Design review: a minibinder against an anti-sigma factor antagonist

The target is an anti-sigma factor antagonist from an Omnitrophica bacterium, possibly one domain of a longer protein. Proteins of this class typically act by binding an anti-sigma factor, which frees the sigma factor it holds.

Target sequence: MWKKFELDTTSIKAGETPIQKVRISGYLDSSTFPQLQEHLNNLMKQGNLHYLLDLEDLDYISSAGLGVLMGILREVREKDGDLKIVNMSEKIERVFYLLGFSRLMKVYASEEEALESFQNPEKSEEEQPEDRF

Starting design, a minibinder of 78 residues: DEERRELEELYEEFEPNLNKLIRMIADGESDETLEEEAREILRVMARIKEVGDFDDEEDEMFAFYNFFVKRVLEALLQ

Structure prediction before any mutation:
Amino acid sequence: MWKKFELDTTSIKAGETPIQKVRISGYLDSSTFPQLQEHLNNLMKQGNLHYLLDLEDLDYISSAGLGVLMGILREVREKDGDLKIVNMSEKIERVFYLLGFSRLMKVYASEEEALESFQNPEKSEEEQPEDRF
Amino acid sequence: DEERRELEELYEEFEPNLNKLIRMIADGESDETLEEEAREILRVMARIKEVGDFDDEEDEMFAFYNFFVKRVLEALLQ
Repeated sequence: MWKKFELDTTSIKAGETPIQKVRISGYLDSSTFPQLQEHLNNLMKQGNLHYLLDLEDLDYISSAGLGVLMGILREVREKDGDLKIVNMSEKIERVFYLLGFSRLMKVYASEEEALESFQNPEKSEEEQPEDRF
Repeated sequence: DEERRELEELYEEFEPNLNKLIRMIADGESDETLEEEAREILRVMARIKEVGDFDDEEDEMFAFYNFFVKRVLEALLQ
């Protein structure tokens, strides 16, 4: 299969909490991050506060990609929302782990756990941070 | 001037090296190889900080990446 950057968005709910699930496929780098930034900016302009990034098909992320994710997280949290991550491949998980990125972002092993955390936010704080290093 | 030119060269070196480290981590390179690259990046970052006078946004970006590279070294050295 050829490497192709794609974004696929689905509106879902955790209980009554609306969530925008965004699947990111391919390479998230300096050539592709503007598409992600524009997409999430548009969702935020629509009033969305809660995001679930599905990284199952993400093959690579660059420093620029990491920077964009952190910037988006900052903007979402400034509006009292949150952004969570699921389904990282072993390669991406190793990157997030060694860089300590999971201390800055809420990462879950499955969508089910992430959805539960939107309904019970106190639970996500207890996993951090020493257990991930 | 000469300090300005040095700073620009250091910035051009920093990001490619950081991306190289990220790729090496993703590819499962050895701990020894990762440590060597991480230390080189920190050396470049220390020089940039020594030479540069940053605005708040540049300082924030620099602190962000510095935090990540130090985390890699901490994880590798236990």

All structures here are computed, and every verdict of stronger or weaker reflects how a structure prediction model rates that variant's interface, not a measurement. Whether any of these designs binds in reality is unknown.

In the starting model, the binder lays two helices against the target. On helix 1, Glu15, Leu18, Asn19 and Ile22 gather around target Ser63, while Ile25 reaches target Arg94, Val95 and Leu98. On helix 3, Glu60 forms a salt bridge with target Arg74, Tyr65 hydrogen-bonds to the backbone of target Ser63, and Phe64, Phe68 and Val72 cover a greasy surface that includes target Met70, Leu98, Leu99 and Phe101. Each variant below is built on the running best at that point and compared with it.

1. The first variant carries one replacement, R71S, on helix 3. Predicted affinity rises sharply, and the variant becomes the running best. The original Arg71 lies against target Arg103, so two positive charges sit close together. Ser71 instead hydrogen-bonds to target Arg103 and to the backbone of target Leu99, which it also touches. Relief of the charge repulsion is a likely reason for the gain.

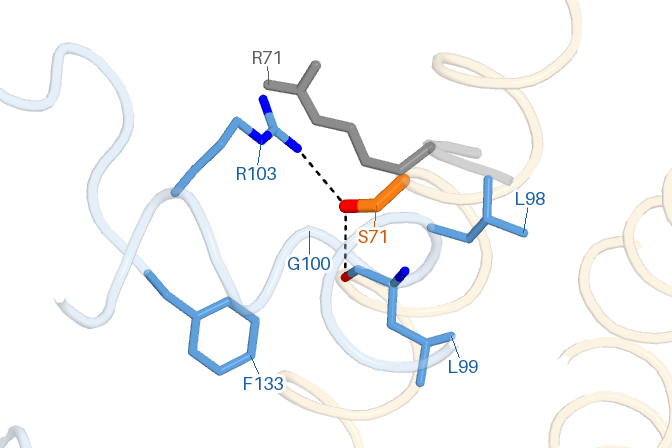
R71S with target Leu98, Leu99, Gly100, Arg103 and Phe133; the old side chain is gray, the new one orange and the target's residues blue. In every panel, a dashed line is a polar contact in that particular model; a bond that most other predictions lack is treated as absent in the text.

2. Next comes F64I, also on helix 3. The replacement is predicted to be harmless, with no real change either way, and the running best stands. Phe64 touches target Gly67, Met70 and Arg74; the smaller Ile64 keeps only Met70, and the neighboring binder Met61 loses its contact with Gly67. The contacts alone would suggest a cost, so they do not explain the level result.

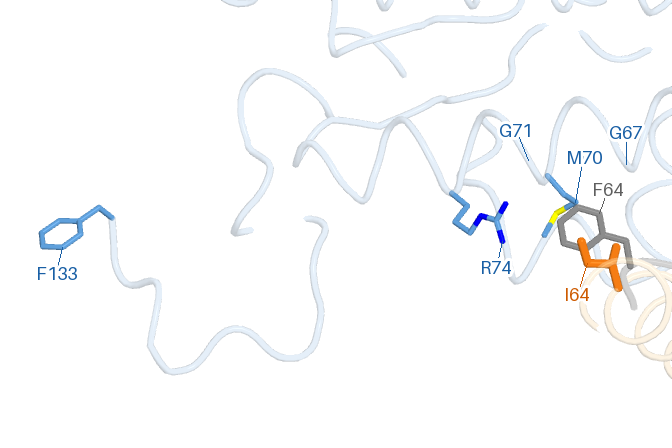
F64I, drawn with target Gly67, Met70, Gly71, Arg74 and Phe133.

3. This variant combines L18G on helix 1 with F67R and F68Y on helix 3. The modelled interface deteriorates badly, and the variant is dropped. Beforehand, Leu18 rests on target Ser63, Phe67 on target Gly100 and Leu104, and Phe68 on target Leu66 and Leu99. Afterwards the model no longer places the binder reliably, so there are no new contacts to read. Losing greasy surface at Leu18 and Phe67 probably hurts, but the three replacements cannot be told apart.

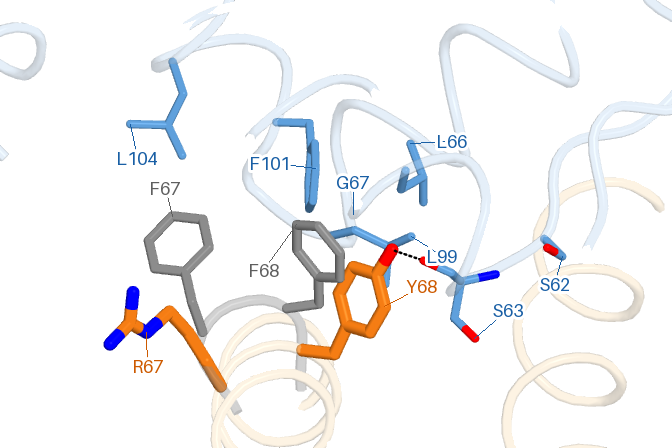
F67R and F68Y, with target Ser62, Ser63, Leu66, Gly67, Leu99, Phe101 and Leu104.

4. Three replacements arrive together: I25V and A26S on helix 1, and F68E on helix 3. Predicted binding is far weaker, and the running best is kept. Ile25 touches target Arg94, Val95, Leu98 and Leu99, and its backbone hydrogen-bonds to Arg94; Ala26 sits against target Lys91; Phe68 covers target Leu66 and Leu99. No dependable placement survives. F68E would set a negative charge against two leucines, which makes it a natural suspect, though nothing here isolates it.

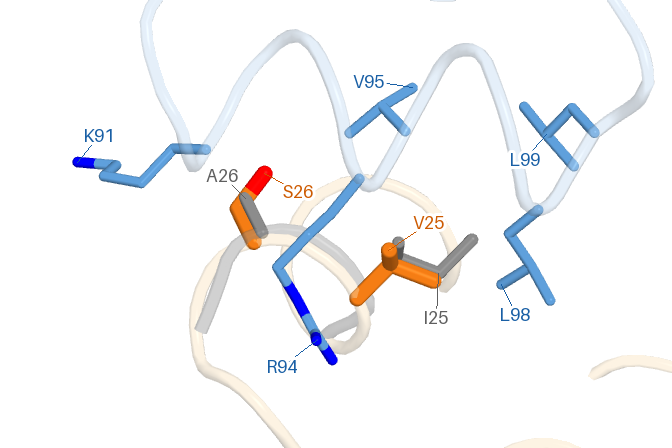
I25V and A26S, with target Lys91, Arg94, Val95, Leu98 and Leu99.

5. I25N on helix 1 is paired with F64Y on helix 3. The pair is predicted to be very harmful, and it goes no further. Position 25 faces target Val95, Leu98 and Leu99 as well as Arg94, while position 64 faces target Gly67, Met70 and Arg74. Again the model loses a trustworthy pose. A polar Asn among those aliphatic side chains is a poor match and may be part of the cause, but F64Y shares the blame as far as this variant can show.

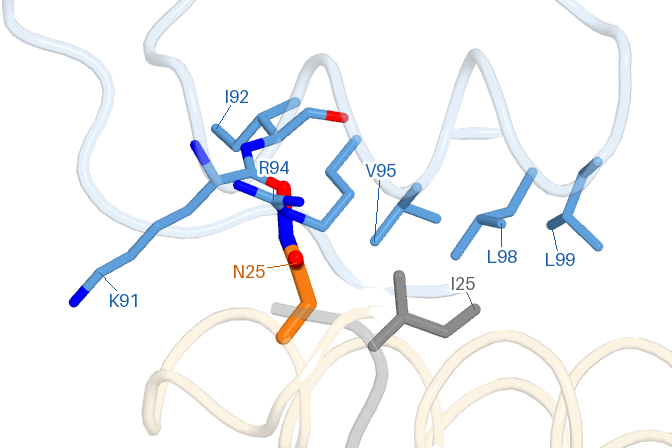
I25N, surrounded by target Lys91, Ile92, Arg94, Val95, Leu98 and Leu99.

6. D31E lengthens an acidic side chain on helix 2. Predicted affinity is essentially unchanged, and the running best stays in place. Asp31 only grazes target Arg94, and Glu31 settles on no lasting partner. The charge is the same and the position is marginal to the interface, which fits a level result.

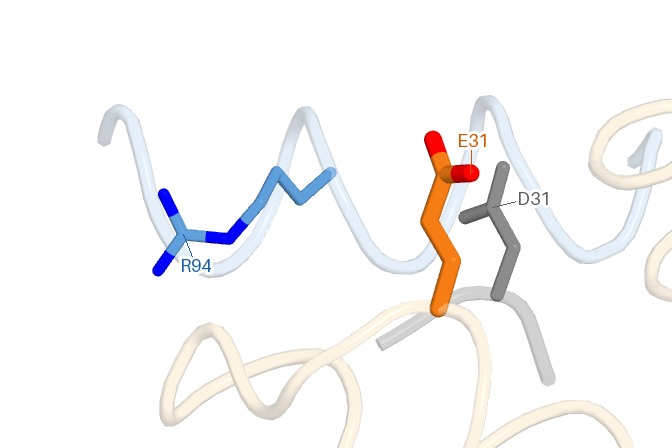
D31E, with target Arg94.

7. L18Y is tried alone on helix 1. Predicted affinity falls steeply, and the replacement is not carried forward. Both Leu18 and Tyr18 touch target Ser63, so the local contact survives. The losses lie on helix 3: Glu60 gives up its salt bridge with target Arg74, Phe64 its contact with the same arginine, and Met61 its contact with target Gly67. The bulkier ring may push the binder out of its preferred seat.

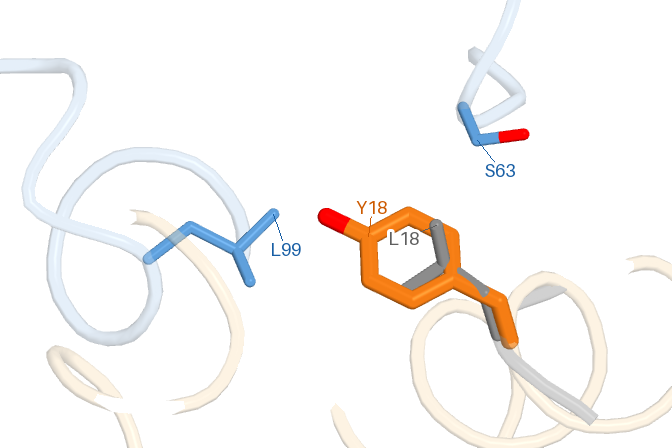
L18Y, with target Ser63 and Leu99.

8. The same position is tested with L18K. Here too predicted binding is much weaker, and Leu18 is retained. Lys18 still touches target Ser63, and the only other recorded loss is the contact between binder Phe64 and target Arg74. Those contacts hardly account for so large a drop. A long, charged side chain may simply suit this spot less well than a compact greasy one.

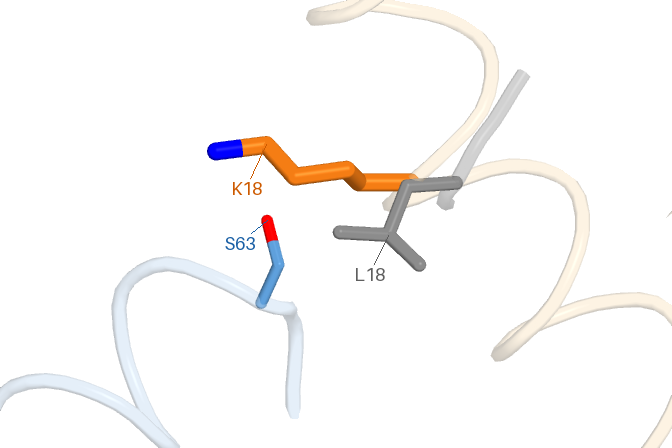
L18K beside target Ser63.

9. Two helix 3 replacements come together, D59K and F67Y. The modelled interface improves plainly, and the pair is carried forward as the running best. Position 59 has no lasting target contact before or after. Phe67 touches target Gly100 and Leu104; Tyr67 keeps both and hydrogen-bonds to the backbone of Gly100. Meanwhile target Arg103 loses its hydrogen bond from Ser71 and its salt bridge with Glu74. The added hydroxyl is a plausible help, but the gain belongs to the pair.

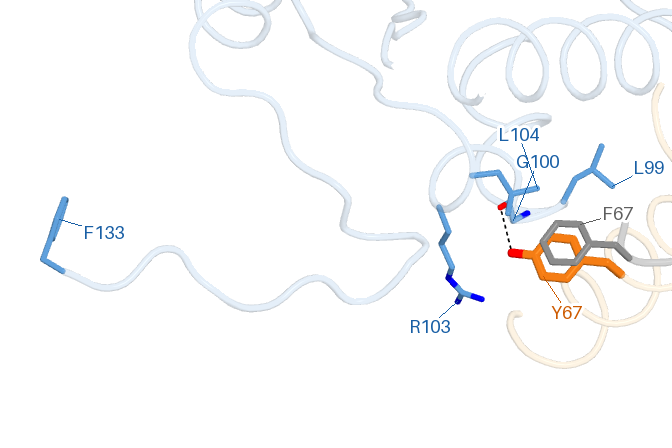
F67Y, with target Leu99, Gly100, Arg103, Leu104 and Phe133.

10. Q78S changes the last residue of the binder. Predicted binding holds level, and the running best is unchanged. Neither Gln78 nor Ser78 makes a lasting contact with the target, so swapping one uncharged polar side chain for another has little to act on.

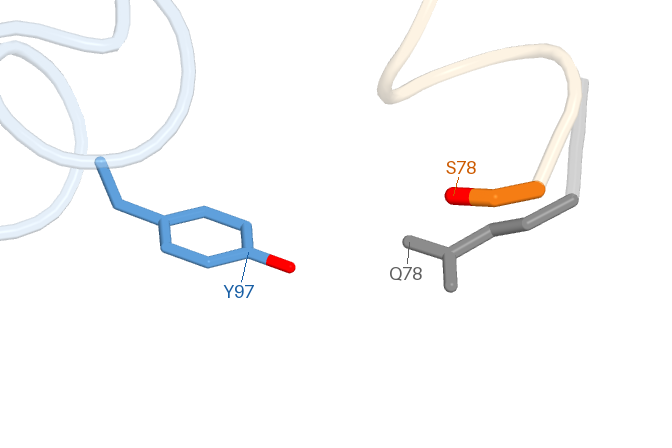
Q78S at the end of the binder, with target Tyr97.

11. F54L sits in the loop before helix 3. It proves neutral in the prediction and is not adopted. Neither Phe54 nor Leu54 touches the target. Elsewhere, Ser71 regains its hydrogen bond to target Arg103, yet the overall prediction does not move. Both side chains are hydrophobic, which may be why the exchange is tolerated.

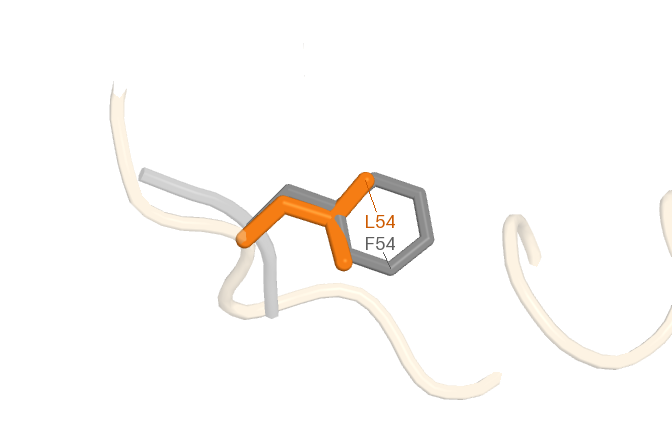
F54L in its loop, where no target residue is close enough to be drawn.

12. S71R puts arginine back at position 71, now beside Tyr67. The modelled interface deteriorates severely, and Ser71 stays. Ser71 touches target Leu99; Arg71 touches more of the target, reaching Leu99, Gly100 and Arg103, but brings its positive charge close to that of Arg103. Tyr67 also loses its contact with Gly100 and its hydrogen bond to that backbone. With the first variant, this tests the position in both directions, and like charges remain the simplest reading.

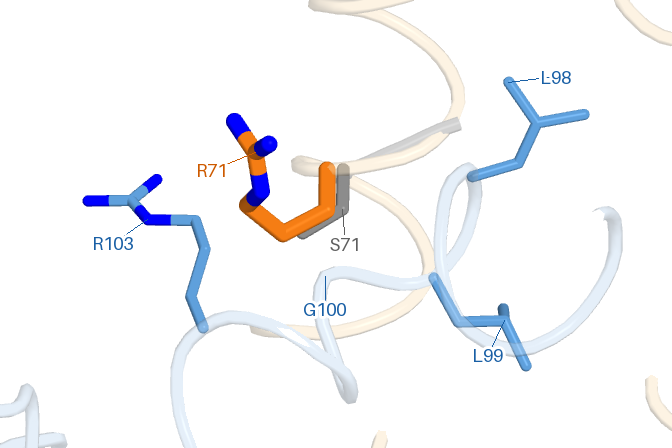
S71R, with target Leu98, Leu99, Gly100 and Arg103.

13. This variant joins I25D on helix 1 to M61Y and F64Y on helix 3. Predicted affinity collapses, and none of the three is kept. Ile25 has the same greasy neighbors as before, Phe64 touches target Met70 and Arg74, and Met61 has no lasting contact in this version of the design. The variant has no reliable pose. A charged Asp facing target Val95, Leu98 and Leu99 is a likely contributor, though the set does not prove it.

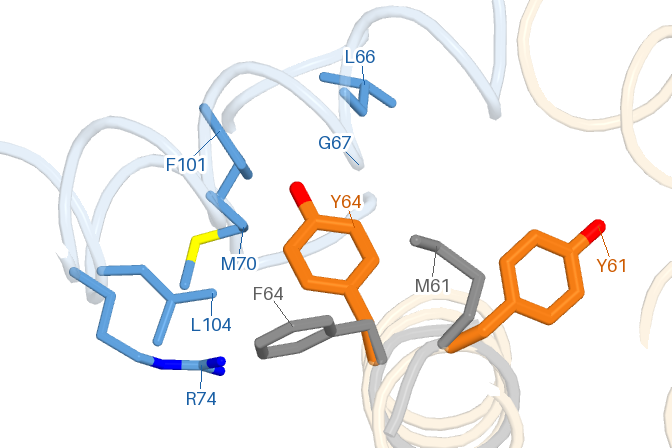
M61Y and F64Y, laid onto the earlier design's pose, with target Leu66, Gly67, Met70, Arg74, Phe101 and Leu104.

14. Y67W and A75K are made together on helix 3. The combination is predicted to be harmless, no more, and the running best holds. Trp67 loses the hydrogen bond to the backbone of target Gly100 but keeps Gly100 and Leu104 and adds Pro129. Lys75 reaches target Tyr97 and Leu98, though its charge comes near Arg103. Gains and losses may offset each other, and the effect of each replacement stays hidden.

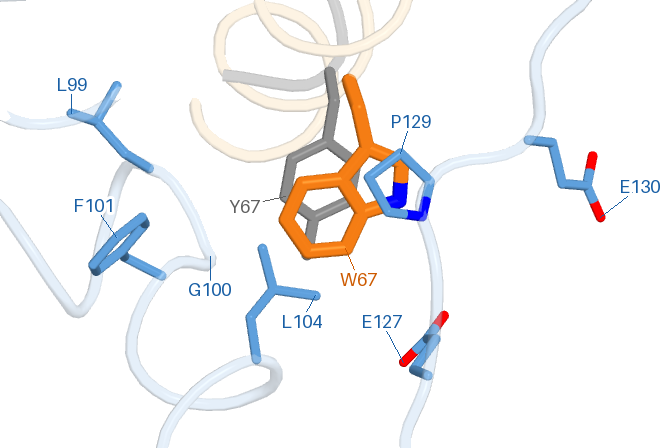
Y67W, with target Leu99, Gly100, Phe101, Leu104, Glu127, Pro129 and Glu130.

15. Helix 3 takes three replacements at once: D56P, E60R and F68A. Predicted affinity rises plainly, and the set becomes the running best. Position 56 touches nothing on the target. Glu60 gives up its salt bridge with target Arg74, while Arg60 lies against Arg74 and Phe133 despite the like charge. Phe68 touches target Leu66, Leu99 and Phe101; Ala68 keeps only Leu99, but Phe64 now reaches Leu66, Gly67 and Phe101. The smaller Ala68 may make room for that shift. The credit remains shared.

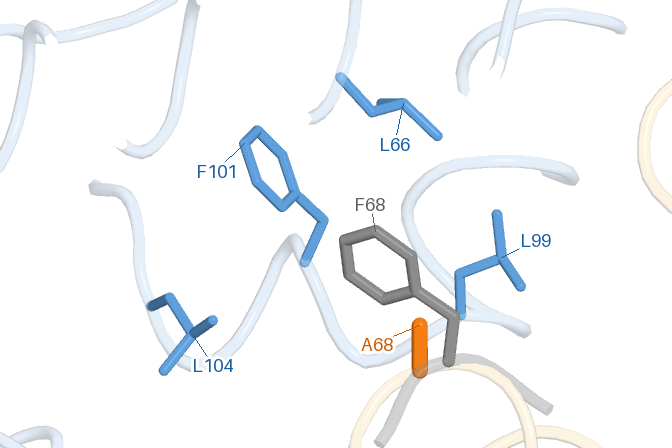
F68A, with target Leu66, Leu99, Phe101 and Leu104.

16. E15Q and L18Y on helix 1 are combined with R60Q on helix 3. Predicted binding becomes far weaker, and the variant is set aside. Gln15 gains a hydrogen bond to target Ser63, which Glu15 only brushes, and Tyr18 still touches Ser63. Gln60 keeps target Arg74 but loses Phe133. L18Y was strongly harmful by itself in an earlier background, so it is the leading suspect; the other two remain unresolved.

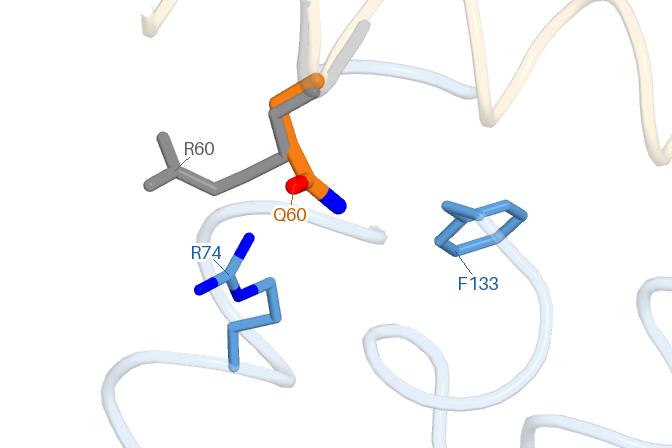
R60Q, with target Arg74 and Phe133.

17. A63N, Y65F and Y67W are all placed on helix 3. Predicted affinity stays about where it was, and the running best is not replaced. Asn63 makes only a glancing contact with target Phe133, which Ala63 touches more firmly. Phe65 keeps target Ser63 but drops the hydrogen bond to its backbone. Trp67 keeps Gly100, Leu104, Arg132 and Phe133 while losing hydrogen bonds to Arg103 and the Gly100 backbone. The retained aromatic surface may compensate for the lost polar contacts.

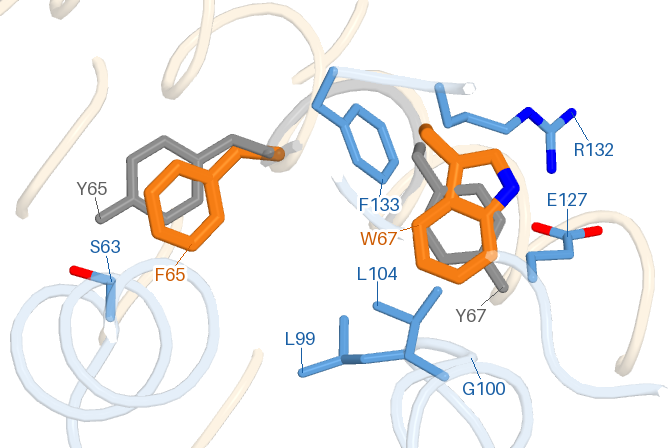
Y65F and Y67W, with target Ser63, Leu99, Gly100, Leu104, Glu127, Arg132 and Phe133.

The overall best is the variant with D56P, E60R and F68A, built on R71S, D59K and F67Y. Its predicted binding is far stronger than that of the starting design, and the model is confident of the interface.

Final design: DEERRELEELYEEFEPNLNKLIRMIADGESDETLEEEAREILRVMARIKEVGDFDPEEKRMFAFYNYAVKSVLEALLQ

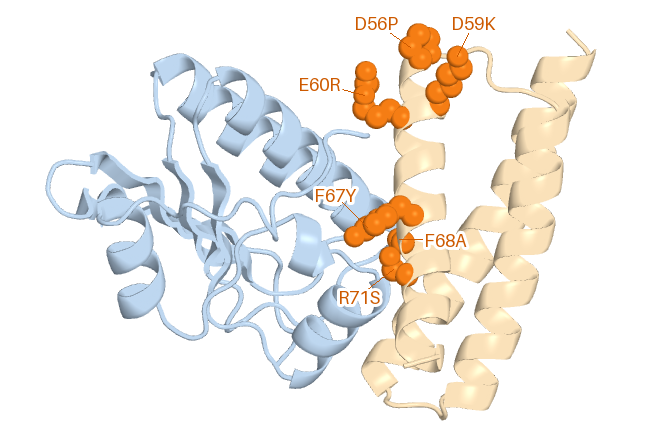
The whole final complex, with the target pale blue, the binder pale orange and the side chains that differ from the start shown as orange spheres.

What this target wants from a binder, as far as the predictions go, is two helices with different tasks. On helix 1, they favor a compact greasy residue at position 18, beside target Ser63: Tyr and Lys each fail there alone. Position 25 faces target Val95, Leu98 and Leu99, and Ile is the safe choice. Val, Asn and Asp appear there only in failed combinations, so the case against each is suggestive. Asn19 hydrogen-bonds to target Ser63 and is never varied, so its importance is untested.

On helix 3, the clearest preference is for small, polar Ser71 over Arg71 near target Arg103. Position 67 favors a broad aromatic side chain against target Gly100 and Leu104; Tyr arrives with a gain and Trp holds level, both in combinations, so the tyrosine's hydrogen bonds look useful but not essential. Position 64 contributes greasy contact around target Met70 and tolerates Ile, while Tyr there appears only in failed sets. At position 68, Ala belongs to a successful set, and Tyr and Glu to failed ones. Arg60 also belongs to that successful set, but its separate value is unknown.

The predictions therefore advise against arginine at position 71, against bulk or charge at position 18, and, more tentatively, against polar or charged side chains facing the target's leucines. They also warn against counting contacts: Arg71 touches more of the target than Ser71 and still fares much worse. Positions 31, 54 and 78 lie at or beyond the edge of the interface, and the conservative replacements tried there change little.